# Supplementary Note: Minibinder Variants against 8-oxo-dGTP Diphosphatase

The target is 8-oxo-dGTP diphosphatase from Thermoactinomycetaceae, and the binder is a 65-residue minibinder.

Target sequence: MKKPYKIAAKAIIFEGDRVLVLRKSKAERSAKDTHGWDFPGGGLEPSEPLMDALYREVKEETGLQIKVVGPAYIYDDIQDEKHLIIIKFACQNPVGEVKLSAEHDNFYWTELGELDQAPYPEWMKEEIRRAHRIYMQ

Starting binder sequence: DFKEFLLKQFKEFFEFLKKFAPHFSKEYLESIIQFIRTFFKENGLDQDEGKIYLKELEEAYKKNQ

Predicted starting complex, target first:
Amino acid sequence: MKKPYKIAAKAIIFEGDRVLVLRKSKAERSAKDTHGWDFPGGGLEPSEPLMDALYREVKEETGLQIKVVGPAYIYDDIQDEKHLIIIKFACQNPVGEVKLSAEHDNFYWTELGELDQAPYPEWMKEEIRRAHRIYMQ
Amino acid sequence: DFKEFLLKQFKEFFEFLKKFAPHFSKEYLESIIQFIRTFFKENGLDQDEGKIYLKELEEAYKKNQ
Repeated sequence: MKKPYKIAAKAIIFEGDRVLVLRKSKAERSAKDTHGWDFPGGGLEPSEPLMDALYREVKEETGLQIKVVGPAYIYDDIQDEKHLIIIKFACQNPVGEVKLSAEHDNFYWTELGELDQAPYPEWMKEEIRRAHRIYMQ
Repeated sequence: DFKEFLLKQFKEFFEFLKKFAPHFSKEYLESIIQFIRTFFKENGLDQDEGKIYLKELEEAYKKNQ
């Protein structure tokens, strides 16, 4: 049986020389993700425009309003129950104070000059670097 | 130069996107079209080239409709 396609949108948010990275809650880490590092975002709801989904998820998860610059990365993740398409966007101009939802238990504004030493997986650092080049235009 | 870097990144994105376009809803398609237009316009990329990508995406979408 064909797996349903689902789309998720994620935001790599820059402010000056810093990027926002989230830490998934303990419940989420033990259930889904070995590394626990995340960007804000989530799945599109039925009939929901891609941009609206991204803005809604960022607001729900972080309390922030943001502006999208452009797509930085896209990949698929073929899971048992769905074929997930993940689109990551370079974003800027965060407005507000970070207020996390229950899905995340910490956040970090990481200095880009210190990114190489950050505890994030190398693939995540590469995604940040790619998004940063888009942001810098 | 930086515009060529952006276009190269977009081309990788677009080839992956085109692979999945036949399976998207109309709403997903429209949202992505908006993004491509904005991306080309805001980054000073050749808008005639952008229109070619949009036509290709719509053709890929219609393949299984």

All structures, and the direction of every binding change, were computed and have not been confirmed by measurement.

## The aromatic positions of helices 1 and 2

The first variant combined three mutations in the starting design, F13R/L17A/F35Y. Benchmarked against the incumbent, here the starting design itself, it ranked lower for predicted binding, so the incumbent was kept. Binder F13, on helix 1, had packed against target P71, I74 and I87, while L17, one turn further along, only grazed I74. Binder F35, on helix 2, had covered target L50, M51, P71 and F89. The variant's complex was not predicted with confidence, so its new contacts cannot be read. Placing a charged arginine among nonpolar target residues may have contributed, but the three mutations were not separated.

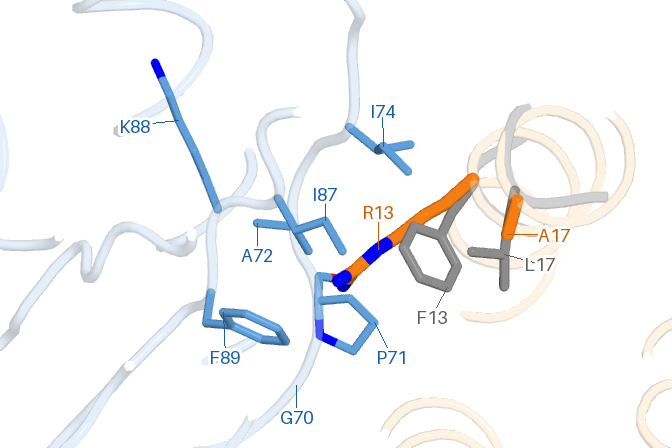
Mutations F13R and L17A laid onto the earlier design's pose near target P71, I74 and I87, with old side chains gray, new ones orange and target residues blue. Each close-up shows one of several predicted models, with close polar atoms joined by dashes; some don't hold up in repeat predictions, and the text doesn't count them.

The second variant carried F35W alone. If the binder were given this mutation, it would likely bind the target worse, and it was not adopted. The original F35 sat on helix 2 against target L50, M51, P71 and F89. Tryptophan is also aromatic and nonpolar, but it is larger, and no reliable placement was predicted for the mutant. One plausible inference is that the space between these four target residues suited a single ring better than a bulkier double one.

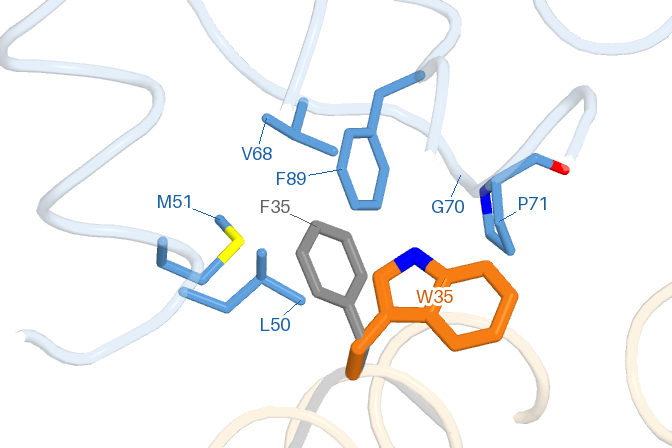
Mutation F35W laid onto the earlier design's pose, near target L50, M51, P71 and F89.

## The side of helix 1 near R130, R133 and I134

The next variant was F5I, a single mutation near the start of helix 1. It bound the target about equally, probably, and the incumbent stayed in place. Binder F5 had packed on target R133; I5 made only slight contact with it. Elsewhere, binder Q9 lost its H-bond to target R130. These losses would suggest weaker binding, yet none was predicted, so the contacts alone do not account for the result.

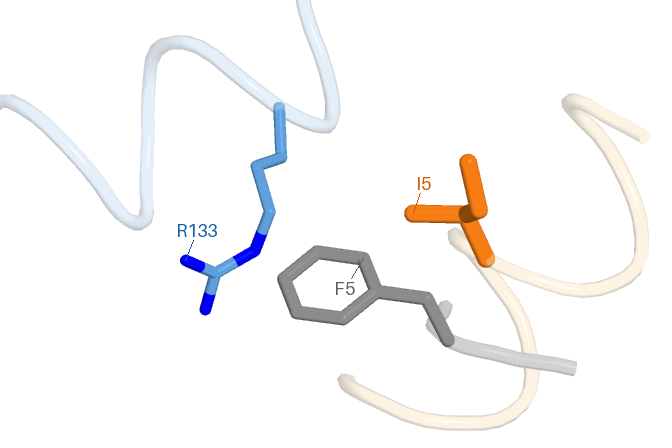
Mutation F5I beside target R133.

E12R followed, further along helix 1. The mutation was predicted to render the binder, relative to the incumbent, equally potent at binding the target, and it was not carried forward. Binder E12 had lain at the margin of target R130, with little contact. R12 brought a second positive charge close to that arginine, and the H-bond from binder Q9 to R130 disappeared. Like charges repel, but the predicted effect was neutral, perhaps because E12 had contributed little in this background.

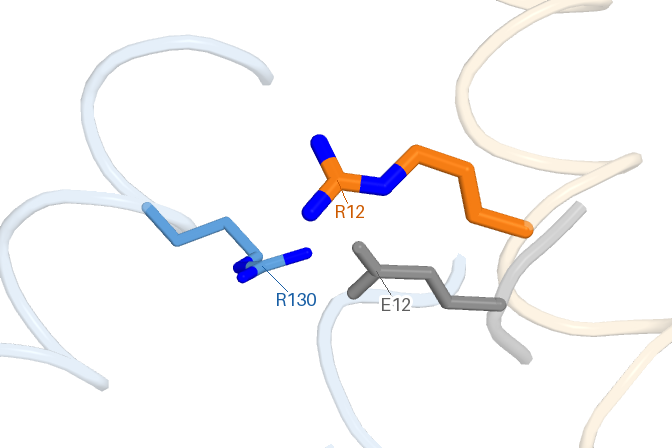
Mutation E12R beside target R130.

L6P then changed a helix 1 residue next to position 5. Note: this mutation was expected to weaken the complex with the target, and the incumbent was retained. Binder L6 had made only marginal contact with target I134, so little direct packing was at stake. No dependable pose was predicted for the variant. Proline fits poorly inside a helix, so the likelier cause was damage to helix 1 itself rather than the loss of one side chain's contact.

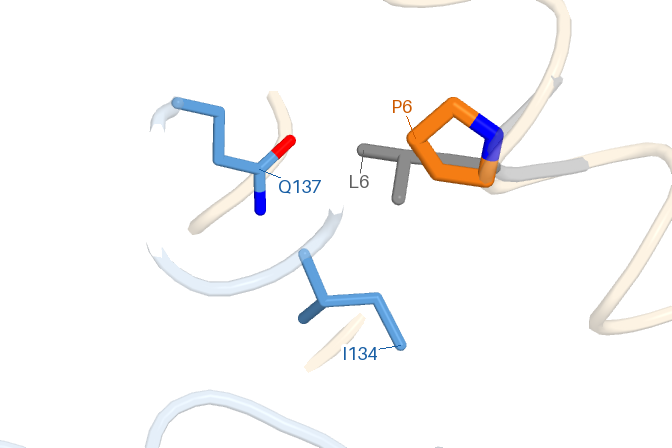
Mutation L6P laid onto the earlier design's pose, near target I134 and Q137.

## The two ends of helix 1

The next variant paired F2N with F20R, one mutation near each end of helix 1. Benchmarked against the incumbent, F2N/F20R ranked far higher for predicted binding, and it became the new incumbent. At position 2, phenylalanine had packed on target Q137, whereas N2 hardly met it. At position 20, phenylalanine had packed on target Y5, D76, H83 and I85; R20 kept the contact with Y5 and formed a salt bridge with D76. Neighboring binder residues also gained contacts: F5 with R130, F16 with I85 and L17 with I74. Pairing a positive side chain with the acidic D76 is a reasonable explanation for part of the gain, but the two mutations were made together and their shares are unknown.

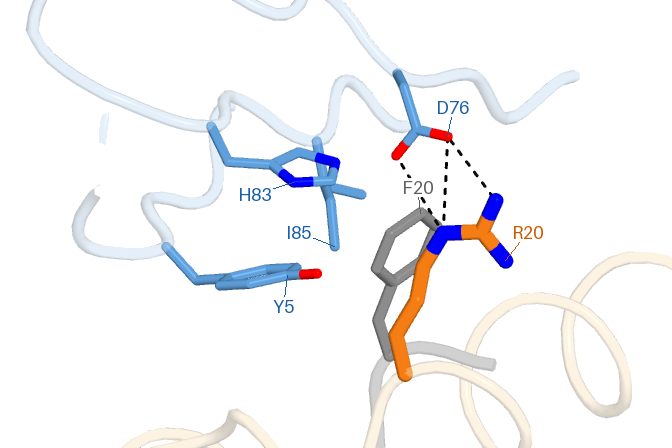
Mutation F20R near target Y5, D76, H83 and I85.

## Helix 2 beside the S47 to P49 loop

E27D shortened an acidic side chain at the start of helix 2. If the binder were given this mutation, it would likely bind the target no differently, and the incumbent was unchanged. Binder E27 had packed on target S47. D27 still did so, and it added H-bonds to both the side chain and the backbone of S47. The negative charge was the same in both versions. The extra H-bonds did not translate into a predicted gain, and the contacts do not show why.

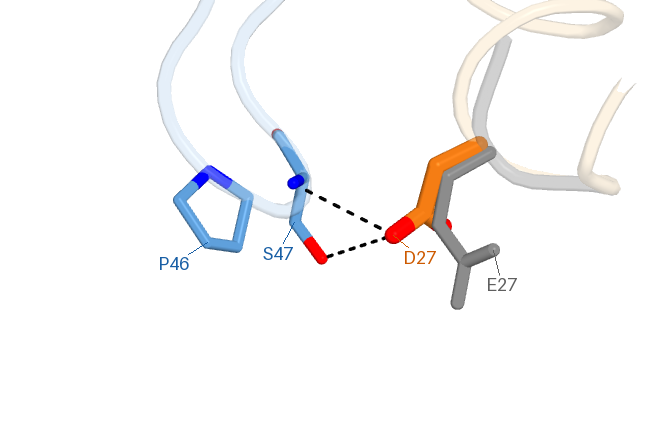
Mutation E27D at target P46 and S47.

Q34L replaced a polar helix 2 side chain with a nonpolar one. The variant bound the target about equally, probably, and was set aside. Both Q34 and L34 packed on target P49, and binder T38 picked up a contact with target M51. Since the main contact was the same before and after, the neutral prediction is unsurprising: P49 seemed to accept either side chain.

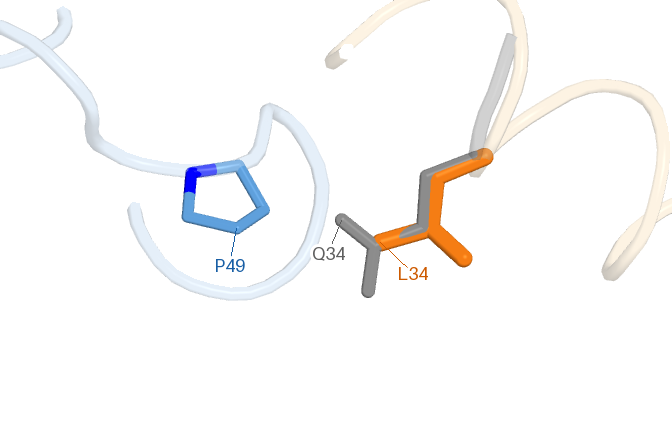
Mutation Q34L against target P49.

## Positions 13 and 5 on helix 1

F13G removed the whole side chain at position 13. The mutation was predicted to render the binder, relative to the incumbent, far less potent at binding the target, and the incumbent was kept. Binder F13 had packed against target P71, I74 and I87; G13 scarcely reached I74. Some contacts appeared on helix 2, including a H-bond from binder S31 to the backbone of target E48, but binder F5 and Q9 lost their packing on R130 and Y28 lost its H-bond to the backbone of I7. The simplest inference is that the missing aromatic ring left a gap in the nonpolar part of the interface that contacts elsewhere could not repay.

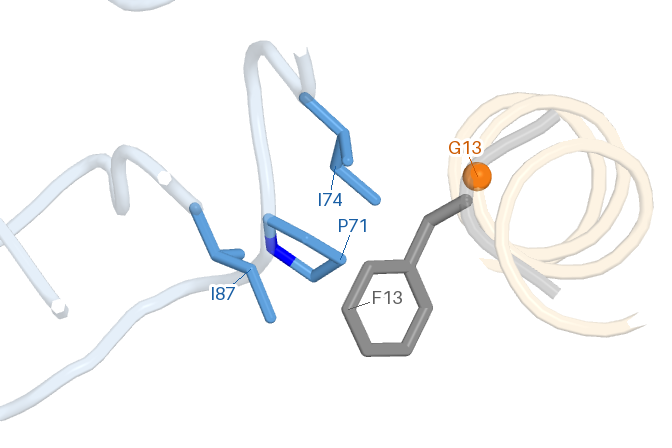
Mutation F13G near target P71, I74 and I87.

F5I was then tried again, now in the background containing N2 and R20. Note: in this setting it was expected to strengthen the complex with the target, and it became the new incumbent. Binder F5 had packed on target R130, R133 and I134, while I5 kept only R133. In exchange, binder L6 packed on I134 and Q9 formed a H-bond to the backbone of R130. The smaller side chain may have made room for these neighbors. The same mutation had been neutral in the starting design, so its value appeared to depend on the surrounding residues.

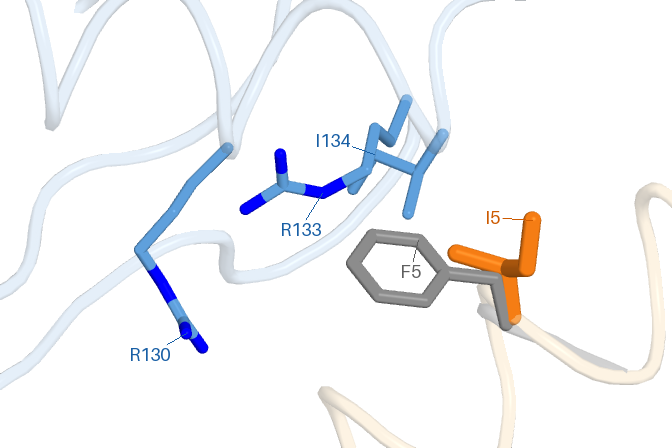
Mutation F5I near target R130, R133 and I134.

## Position 28 on helix 2

Y28Q exchanged an aromatic side chain for a smaller polar one near the start of helix 2. Benchmarked against the incumbent, the variant ranked higher for predicted binding, and it was carried forward. Binder Y28 had packed on target K6, I7 and L44, with a H-bond to the backbone of I7. Q28 gave up K6 and L44, still packed on I7, and formed a H-bond to the backbone of target Y5 instead. The contact surface shrank, so the gain is not obvious from contacts; one inference is that a polar, H-bonding side chain was sufficient beside this strand, without a large ring.

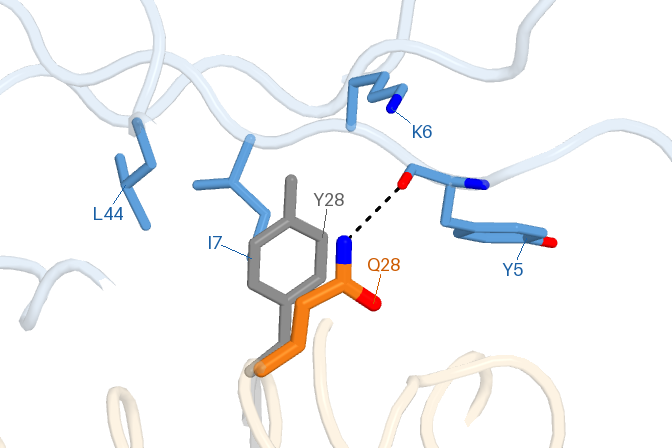
Mutation Y28Q near target Y5, K6, I7 and L44.

## Helix 1 from position 2 to position 20

F13Y added a single hydroxyl group to the ring at position 13. If the binder were given this mutation, it would likely bind the target far worse, and the incumbent was kept. Binder F13 had packed on target P71, I74 and I87. Y13 lost I87 but touched A72 and Y73, with H-bonds to R130 and to the backbone of A72 and Y73. Meanwhile, binder I5 lost I134, L6 lost V69 and Q9 lost its H-bond to the backbone of R130. More H-bonds at one residue therefore did not mean better predicted binding. The added polar group may have suited this largely nonpolar site poorly, displacing contacts nearby.

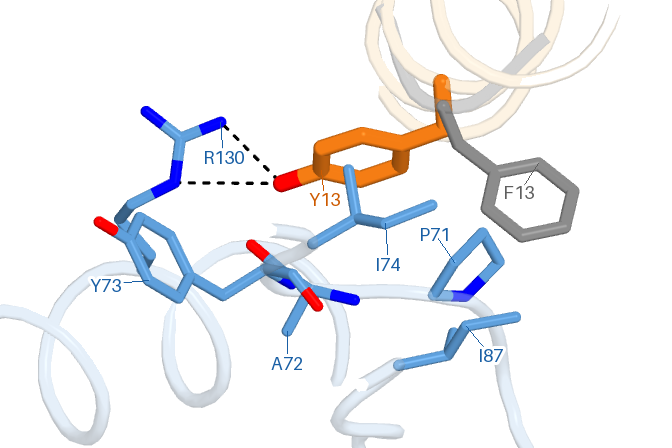
Mutation F13Y near target P71, I74, I87 and R130.

The next variant joined N2R, Q9E and K26E. N2R/Q9E/K26E bound the target worse, probably, and none of the three was retained. R2 packed on target Q137, as N2 had. Binder Q9 had made a H-bond to the backbone of R130 and packed on I134; E9 kept the packing and formed salt bridges with target R130 and R133. Position 26 had no steady target contact in either version. Binder I5 lost R133 and I134, and N43 lost its H-bond to the backbone of V69. Opposite charges should attract, so the new salt bridges do not explain the decline; the lost contacts might, but no single mutation can be blamed.

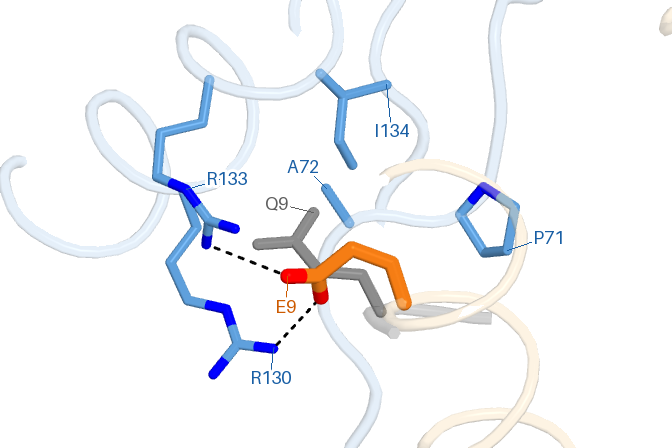
Mutation Q9E near target R130, R133 and I134.

L17V/R20F/E27R again changed three positions, two on helix 1 and one on helix 2. The combination was predicted to render the binder, relative to the incumbent, far less potent at binding the target, and it was rejected. Binder L17 had packed on target I74, which the smaller V17 only brushed. F20 packed on D76, H83 and I85 but could not form the salt bridge that R20 had made with D76. R27 still packed on S47 and added a H-bond to it. Binder F24 also lost its contacts with Y5 and I85. Loss of the charge pair at D76 is a plausible contributor, though the three mutations were not tested apart.

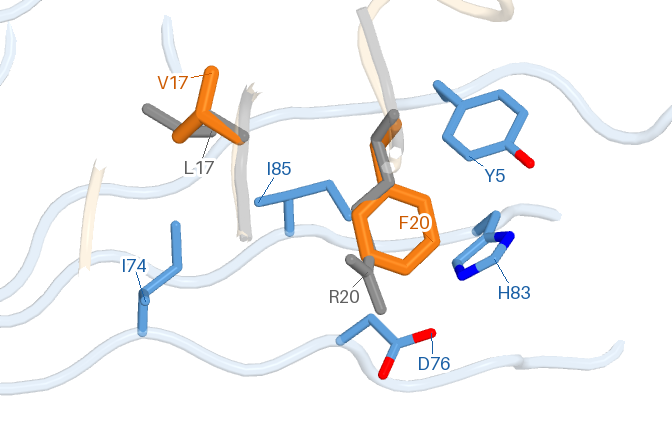
Mutations L17V and R20F near target Y5, I74, D76, H83 and I85.

F16L was a single mutation in the middle of helix 1. Note: it was expected to weaken the complex with the target greatly, and the incumbent stayed. Binder F16 had packed on target I74, Y75, D76 and I85. L16 held on to I74 and met Y73, but lost the other three. Binder I5 and L6 also lost packing, on R133, I134 and V69, while R20 gained I74. Leucine is nonpolar too, so the likely deficit was the size and reach of the aromatic ring.

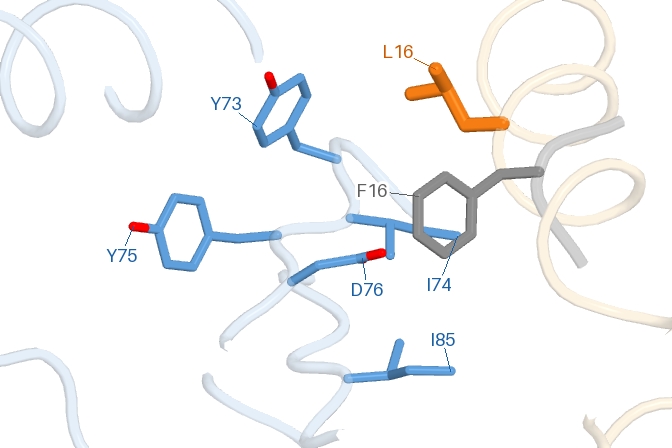
Mutation F16L near target Y73, I74, Y75, D76 and I85.

## Positions 2, 35 and 51

The next variant combined N2R, F35Y and K51E. Benchmarked against the incumbent, N2R/F35Y/K51E ranked higher for predicted binding and replaced it. N2 had packed on target Q137; R2 packed on I134 and M136 instead. Y35 contacted the same four target residues as F35 had: L50, M51, P71 and F89. Position 51, on helix 3, had no steady target contact before or after. Binder L6 lost V69. The longer side chain at position 2 gave the clearest new packing, but the gain belongs to the combination.

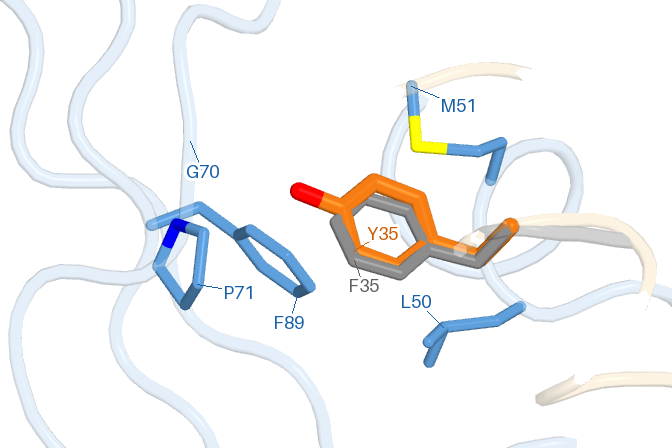
Mutation F35Y near target L50, M51, P71 and F89.

This variant was the overall best, and it was predicted to bind far better than the starting design. It differs from that design by F2R, F5I, F20R, Y28Q, F35Y and K51E.

Final binder sequence: DRKEILLKQFKEFFEFLKKRAPHFSKEQLESIIQYIRTFFKENGLDQDEGEIYLKELEEAYKKNQ

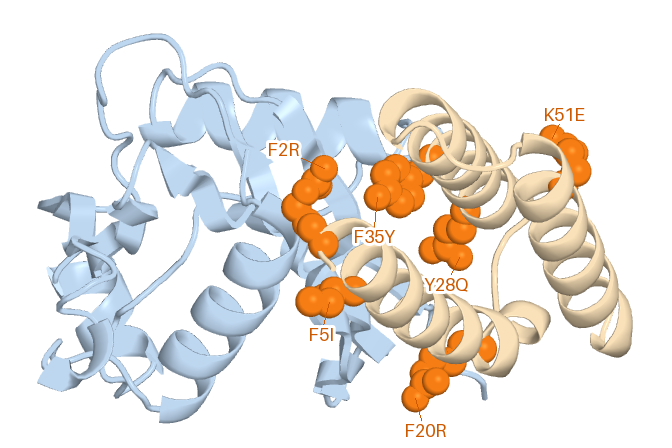
The whole final complex, with the target pale blue, the binder pale orange and the side chains that differ from the start shown as orange spheres.

## What this target wants from a binder

The predictions favor a nonpolar, aromatic core on helix 1. Position 13 should remain phenylalanine, facing target P71, I74 and I87: glycine and tyrosine were each predicted to be far worse, and arginine appeared only in a losing combination. Position 16 also favors phenylalanine over leucine, against I74, Y75, D76 and I85.

At position 20, the predictions lean toward arginine, which can pair with target D76. It arrived in a much improved pair and was removed in a much weakened triple, so the evidence is consistent but not isolated. Leucine at position 17 has similarly indirect support.

Near target R133 and I134, isoleucine at position 5 was favored once the surrounding residues had changed, but was neutral before. Proline at position 6 is best avoided. Position 2 tolerated polar side chains, and arginine there had mixed results in combinations.

On helix 2, position 35 calls for a single aromatic ring against L50, M51, P71 and F89. Tryptophan was disfavored, while tyrosine appeared in both a losing and a winning combination. Glutamine at position 28 was favored over tyrosine. Positions 27 and 34 tolerated the single changes tried, as did position 12 in the starting design.

More broadly, the predictions favor protecting the aromatic packing first. Added H-bonds or salt bridges did not reliably help, particularly when neighboring contacts were lost.